Mutations in an antibody Fv against a ribosome-associated sigma 54 modulation protein

The target was the ribosome-associated sigma 54 modulation protein from Rhodospirillaceae.

Target sequence: MQNPLQITFHGIDHSEAVENRVREKVAKLEQFFDRITSCRVAIESDHKNSSNLHHKGNSYLVRIDLNVPGSELVVKRESDEHEDVYAALKGAFQAMERQLKEYVARSRGDVKSRANAS

Starting Fv, numbered sequentially along each chain: VH: QVQLVESGGGVVRPGRSLRLSCAASGFTFSDYDMNWVRQAPGKGLEWVAYIKKDGSEKYYRDSVKGRFTISRDDSKNTLYLQMNSLRTEDTAVYYCARFPINRSEDVLTILGSSVWGLGTTVTVSS VL: DIVMTQSPLSLSVTPGEPASISCRSSQSLVDRFGLTYVDWYLQKPGHSPQLLIYLGSKRASGVPDRFSGSGSGTEYTLKISRVEAEDVGVYYCMQDREFPYTFGQGTKLEIK

Computed backbone of the complex, before any changes:
Amino acid sequence: MQNPLQITFHGIDHSEAVENRVREKVAKLEQFFDRITSCRVAIESDHKNSSNLHHKGNSYLVRIDLNVPGSELVVKRESDEHEDVYAALKGAFQAMERQLKEYVARSRGDVKSRANAS
Amino acid sequence: QVQLVESGGGVVRPGRSLRLSCAASGFTFSDYDMNWVRQAPGKGLEWVAYIKKDGSEKYYRDSVKGRFTISRDDSKNTLYLQMNSLRTEDTAVYYCARFPINRSEDVLTILGSSVWGLGTTVTVSS
Amino acid sequence: DIVMTQSPLSLSVTPGEPASISCRSSQSLVDRFGLTYVDWYLQKPGHSPQLLIYLGSKRASGVPDRFSGSGSGTEYTLKISRVEAEDVGVYYCMQDREFPYTFGQGTKLEIK
């Protein structure tokens, strides 16, 4: 990967364990496709309503931006109530894996249109 | 050659029906959400309808809901708009369009481009 | 429905000078993930619309760098740093944050 992986945390404490889990997930994506140029992962805990009303428990917002040749893939996922951060990351990276597989398939099927579109 | 070509427009009286077709080529049609956008003579752009890439979700502007039906046939790389109970205010050039983002609940695919056809004219008059 | 209000509706610019078009939305177009759901289109006379800017600030493929988009919340701006003769046409902002998708009224740009 040409640029380093960027991981940001909002509304939760920085965690080396969470960072390491993200690095493992990104490494698996790189096993699928070796031309990923950059990856950004943002993790936010949604605590805005926890003290005012009993609307919902904690949830996590996960955003993954993956740059590949000629395209940018973005996953945005709000976790279900009571999911921990690791479950939220698993779901977001599963979605990104599906998108990356579709991108690879499109690149093979769209050679003519890819040359014009990018 | 990424291309969208609309057809099926014409002149009809109020209360009649038309079916618009949009032939796609140069890209994998089944991977993309699709939209219809219209433009009345001398007026601005107006979004009409959306269909998700797997066909499972469809949305319409309120003024056409119940009268228009968007559909797709991925085996023919074709988007459709069935327009029933046409009114004079439906008079417009109709474009089919691929927007720059596939929008789903969890995922965006960003392509950095859009594709529009040249449009097909629908005239509804007495 | 989200209302998109463009200003000005008409703009006459000397070639080489900058132009700025604003778009105000009736509610925020930025989601909880920081994505901004605003596109800008140019419709040249006799042509179908072409994408200039998507996600608030990203330039579409092949669009010159004299075009830029910015804004947040309910206020968005398209800027052309140096207007050229080929920039003539009608500019539209559009939101795709929620259905129904909606366009602004359009801003006609002419050359003086």

All structures and binding effects here were computed rather than measured, so experiments might show something different.

Under L:Leu35Glu, predicted affinity for the target fell sharply (H: and L: mark the binder's heavy and light chains; target residues have no prefix). This CDR-L1 leucine had packed against Arg63, Val74 and Lys76 on the target's strands. A glutamate might look like a natural partner for two basic residues, but the mutant could not be placed on the target with confidence. My reading is that the position needed a nonpolar group against the valine and the aliphatic stems of the arginine and lysine. The starting design remained the incumbent.

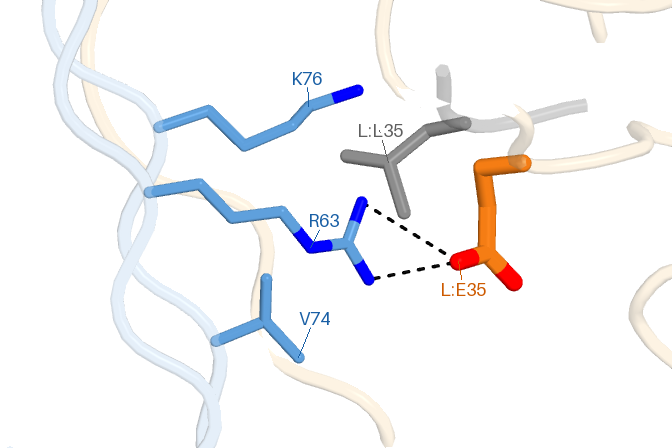
L:Leu35Glu, with the old side chain in gray, the new one in orange, and target residues Arg63, Val74 and Lys76 in blue. Throughout, dashed lines are the polar contacts of just the one model drawn; the discussion ignores those that don't recur across predictions.

H:Asp31Ser/L:Leu35Ile likely made the Fv a tighter binder than the incumbent, according to the prediction. In CDR-H1, the serine lay against Arg106 just as the aspartate had, while the isoleucine kept only Arg63 of the leucine's partners. Elsewhere, H:Thr28 gained hydrogen bonds to the backbone of Gly109 and Asp110, H:Tyr32 gained one to Asp110, and L:Phe33 lost its packing against Glu78. Removing a negative charge may have let CDR-H1 settle nearer Asp110 on the target's helix, although neither mutation was tested alone. Both were carried forward in the new incumbent.

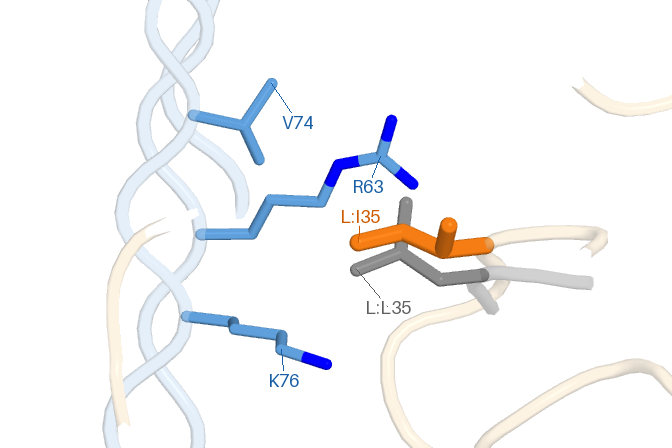
L:Leu35Ile with target residues Arg63, Val74 and Lys76.

In the model, H:Gly26Ser/H:Thr109Ala left the binder about as sticky toward the target as before. H:Gly26 in CDR-H1 had only skimmed the helix, and the serine packed against Arg114. H:Thr109 in CDR-H3 had hydrogen-bonded to Gln99 in the starting design, but in the incumbent it merely brushed that residue, Arg106 and the strand from Ser71 to Leu73. Alanine kept most of those light contacts. Neither position seemed to contribute much, unless the two effects cancelled, and the incumbent stayed.

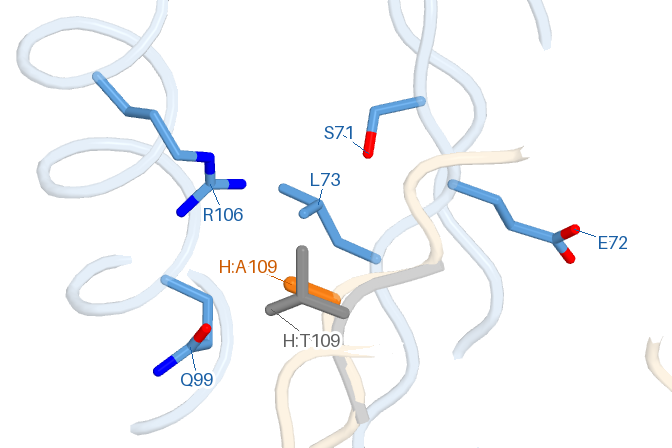
H:Thr109Ala with target residues Ser71, Glu72, Leu73, Gln99 and Arg106.

The H:Phe27Gln/L:Ile35Trp change seemed to hurt predicted binding badly. H:Phe27 in CDR-H1 had made only glancing contact with Asp110 and Ser113, whereas L:Ile35 had rested on Arg63. The mutant gave no reliable complex to inspect. I suspect the indole was too large for the space over the strands, but losing the phenylalanine could also have disturbed the shape of CDR-H1. Neither mutation was kept.

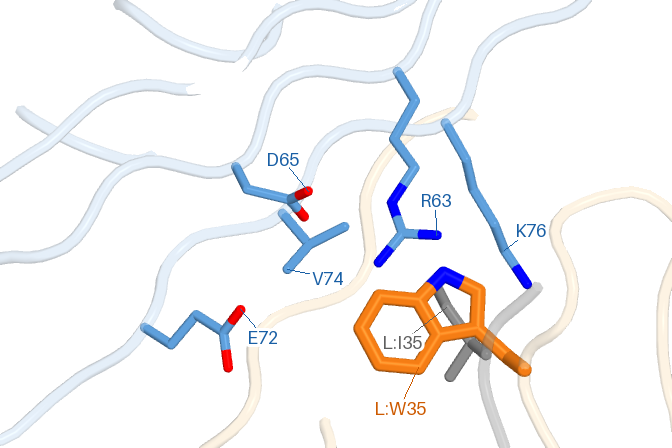
L:Ile35Trp with target residues Arg63, Asp65, Glu72, Val74 and Lys76.

Put simply, H:Gly26Tyr/L:Gly34Met was predicted to stick to the target much as the incumbent did. The tyrosine reached Ala117 and packed against it, while the methionine in CDR-L1 only grazed Arg63, like the glycine before it. L:Phe33 also regained its contact with Glu78. Both sites evidently had room for a large side chain, but the added surface brought no clear benefit, and the pair was set aside.

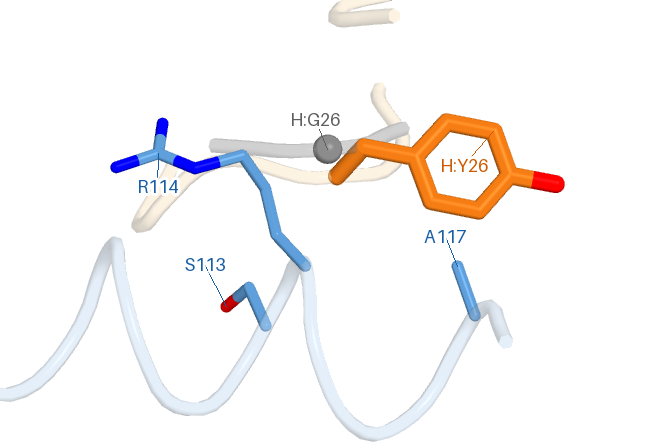
H:Gly26Tyr with target residues Ser113, Arg114 and Ala117.

Under H:Gly26Trp/L:Arg32His, computed affinity went down. The tryptophan added packing against Arg114 and Ala117. In CDR-L1, however, L:Arg32 had formed a salt bridge with Glu78, and the shorter, mostly neutral histidine lost it and lay against Leu61. Since the mutants with serine or tyrosine in place of H:Gly26 had held steady, the missing salt bridge is the likelier cause, though a cost from the tryptophan cannot be excluded. The incumbent was retained.

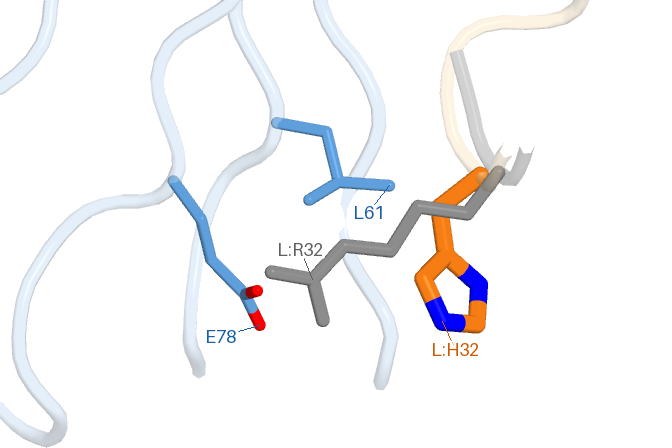
L:Arg32His with target residues Leu61 and Glu78.

H:Glu105Trp/L:Ile35Val was modelled as a looser binder than the incumbent. Neither the glutamate nor the tryptophan in CDR-H3 made any persistent contact with the target. In the light chain, the valine packed against Lys76 where the isoleucine had packed against Arg63, and H:Val2 picked up a contact with Arg114. Valine, one carbon smaller, may have filled the site less well, or the tryptophan may have affected CDR-H3 indirectly. The contacts did not settle the question, and both mutations were dropped.

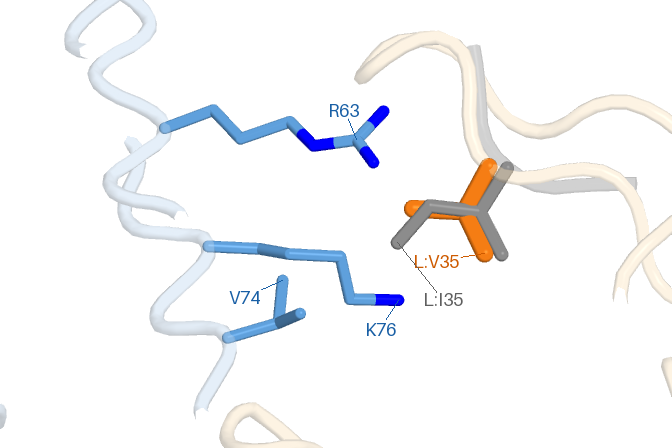
L:Ile35Val with target residues Arg63, Val74 and Lys76.

H:Val107Thr rendered the binder far stickier toward the target in the prediction. This CDR-H3 residue packed against Gln99 both before and after, and the only contact to change was a hydrogen bond from L:Tyr37 to Lys76, which disappeared. The contacts therefore did not explain so large a gain. Threonine keeps valine's branched shape while exchanging a methyl for a hydroxyl, which may suit the polar surroundings of a glutamine, but no new hydrogen bond appeared. This mutant became the incumbent.

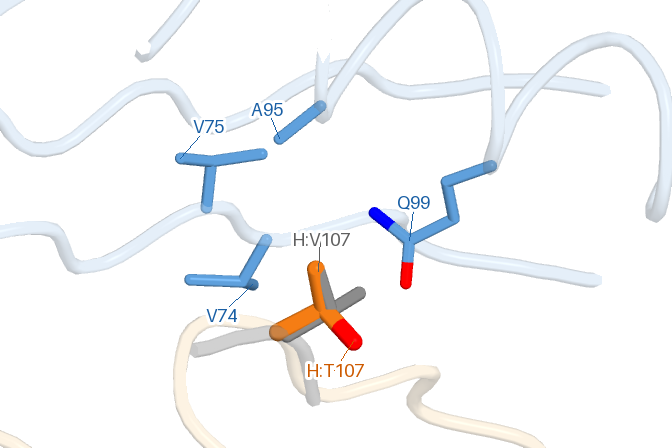
H:Val107Thr with target residues Val74, Val75, Ala95 and Gln99.

The L:Lys58Ile change appeared to hurt modelled binding. The lysine, in CDR-L2, had formed a salt bridge with Glu72, and the isoleucine found no lasting partner on the target. With no other mutation involved, this was fairly direct evidence that the charge pair mattered. The lysine stayed.

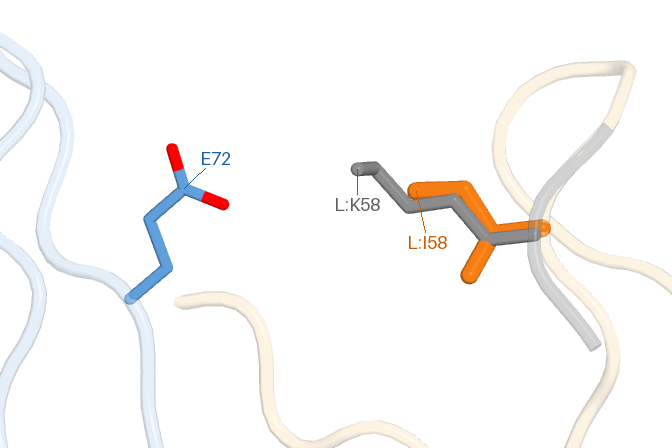
L:Lys58Ile with target residue Glu72.

In plain terms, H:Leu108Phe was predicted to make the Fv stick much less tightly. The leucine's backbone had hydrogen-bonded to that of Val74, in the stretch where CDR-H3 ran alongside a target strand. Phenylalanine kept that bond, packed against Val74 and Lys76, and added a backbone hydrogen bond to Gln99. H:Thr107 also gained packing against Val75, and L:Tyr37 recovered its bond to Lys76. These extra contacts gave no account of the loss; perhaps accommodating the ring strained the loop. The incumbent kept its leucine.

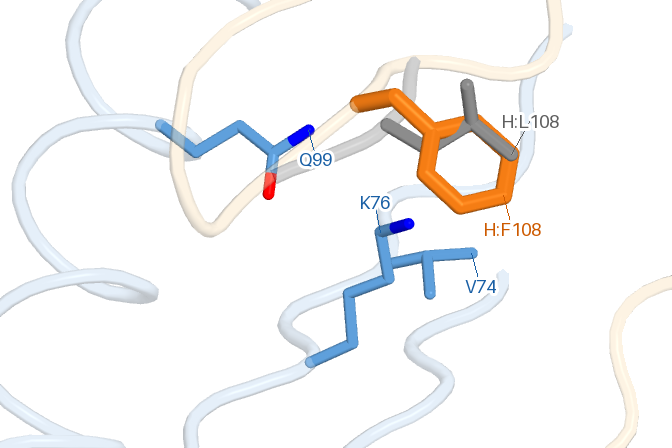
H:Leu108Phe with target residues Val74, Lys76 and Gln99.

Under H:Ser31Trp/L:Phe33Glu, expected affinity dropped steeply. H:Ser31 had sat against Arg106, while L:Phe33 had nestled among Leu61, Arg63, Lys76 and Arg77, with a backbone hydrogen bond to Arg63. No trustworthy binding mode emerged for the mutant. Replacing such a well-packed ring with a carboxylate probably removed an anchor of CDR-L1, although the tryptophan may also have crowded the helix. The incumbent was unchanged.

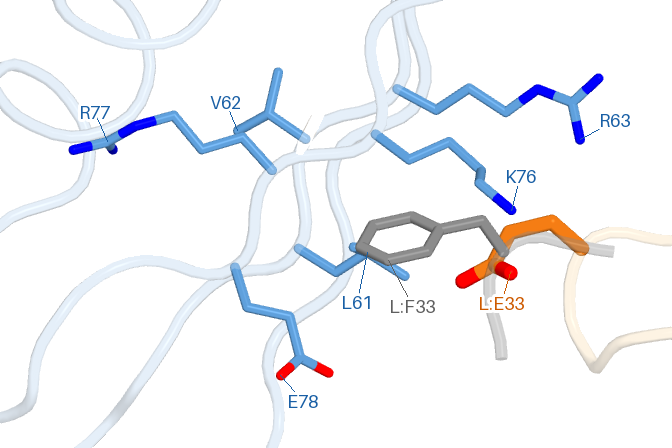
L:Phe33Glu with target residues Leu61, Val62, Arg63, Lys76, Arg77 and Glu78.

L:Tyr37Phe likely made the binder neither tighter nor looser, as computed. This CDR-L1 tyrosine had already lost its hydrogen bond to Lys76 in the incumbent, and both rings made only marginal contact with that lysine. The hydroxyl thus looked dispensable in this background, but removing it offered no advantage, and the tyrosine was retained.

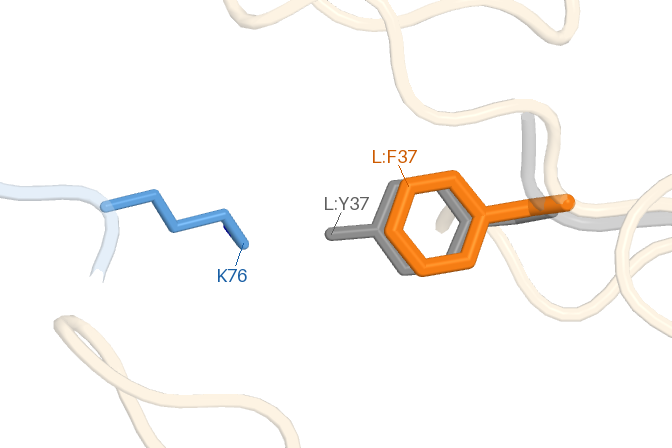
L:Tyr37Phe with target residue Lys76.

In the model, H:Leu111Phe/H:Gly112Pro rendered the binder stickier toward the target. The CDR-H3 leucine had scarcely reached Gly70 and Arg106, whereas the phenylalanine packed against Ser71 and Arg106, spanning strand and helix. The proline lightly touched Gly70, where the glycine had made no consistent contact. Next door, H:Ile110 gave up its backbone hydrogen bond to Ser71 and its packing against Val74. An aromatic ring is a good partner for arginine, and proline may have stiffened the loop in a useful shape, but their contributions could not be separated. Both went into the new incumbent.

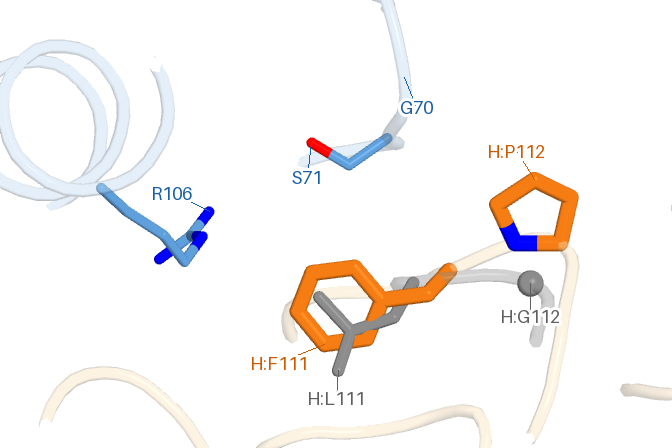
H:Leu111Phe/H:Gly112Pro with target residues Gly70, Ser71 and Arg106.

The L:Asp31Ile/L:Tyr37Trp change seemed to do great harm to predicted binding. L:Asp31 in CDR-L1 had held Lys76 in a salt bridge, with L:Tyr37 just within reach of the same lysine, and neither replacement engaged the target steadily. L:Phe33 came away from Lys76 and Arg77 and gained a contact with Ala42, while H:Thr109 packed against Leu73. Losing the charge pair may have let CDR-L1 slip, and the bulky tryptophan may have pushed it as well. The mutant was not carried forward.

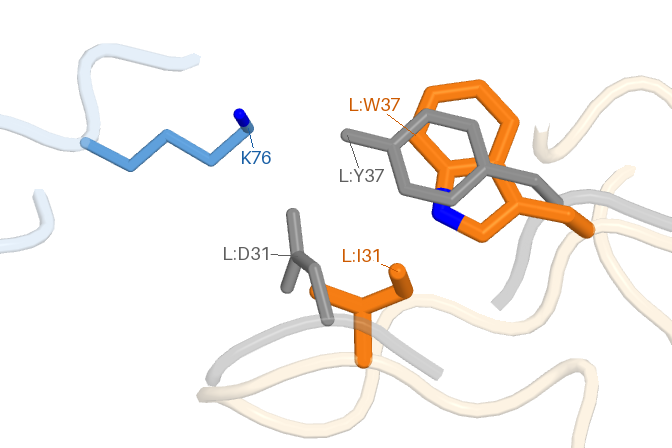
L:Asp31Ile/L:Tyr37Trp with target residue Lys76.

The best design overall was H:Asp31Ser/H:Val107Thr/H:Leu111Phe/H:Gly112Pro/L:Leu35Ile. It was predicted to bind far better than the starting Fv, and its interface was modelled with confidence.

Final sequence: VH: QVQLVESGGGVVRPGRSLRLSCAASGFTFSSYDMNWVRQAPGKGLEWVAYIKKDGSEKYYRDSVKGRFTISRDDSKNTLYLQMNSLRTEDTAVYYCARFPINRSEDTLTIFPSSVWGLGTTVTVSS VL: DIVMTQSPLSLSVTPGEPASISCRSSQSLVDRFGITYVDWYLQKPGHSPQLLIYLGSKRASGVPDRFSGSGSGTEYTLKISRVEAEDVGVYYCMQDREFPYTFGQGTKLEIK

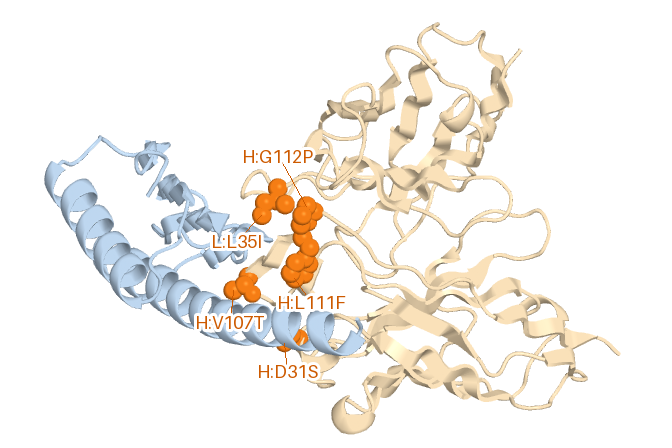
The whole final complex, with the target in pale blue, the binder in pale orange, and the side chains that differ from the start as orange spheres.

The predictions favored a binder that engaged both the target's strands and its helix. CDR-H3 paired with a strand through the backbones of H:Asp106, H:Leu108 and H:Ile110, bonded to Lys76, Val74 and Glu72 respectively. Within that loop, threonine was strongly preferred to valine at H:107, beside Gln99, and leucine to phenylalanine at H:108. An aromatic H:Phe111 against Arg106 was favored together with H:Pro112. Along the helix, the best design had a small, neutral H:Ser31, hydrogen bonds from H:Thr28 and H:Tyr32 to Asp110, and a salt bridge from H:Lys53 to Glu102, although those last three binder residues were never varied.

From the light chain, the predictions favored a nonpolar center, an aromatic L:Phe33 and a mid-sized aliphatic residue at L:35, surrounded by complementary charges: L:Asp31 for Lys76, L:Arg32 for Asp46 and Glu78, and L:Lys58 for Glu72. They argued against removing those charges, putting glutamate into the center, or going to valine or tryptophan at L:35, with the caveat that much of this evidence came from paired mutations. Extra bulk at H:26 or L:34 brought no evident gain, and additional contacts alone were no guarantee of better predicted binding.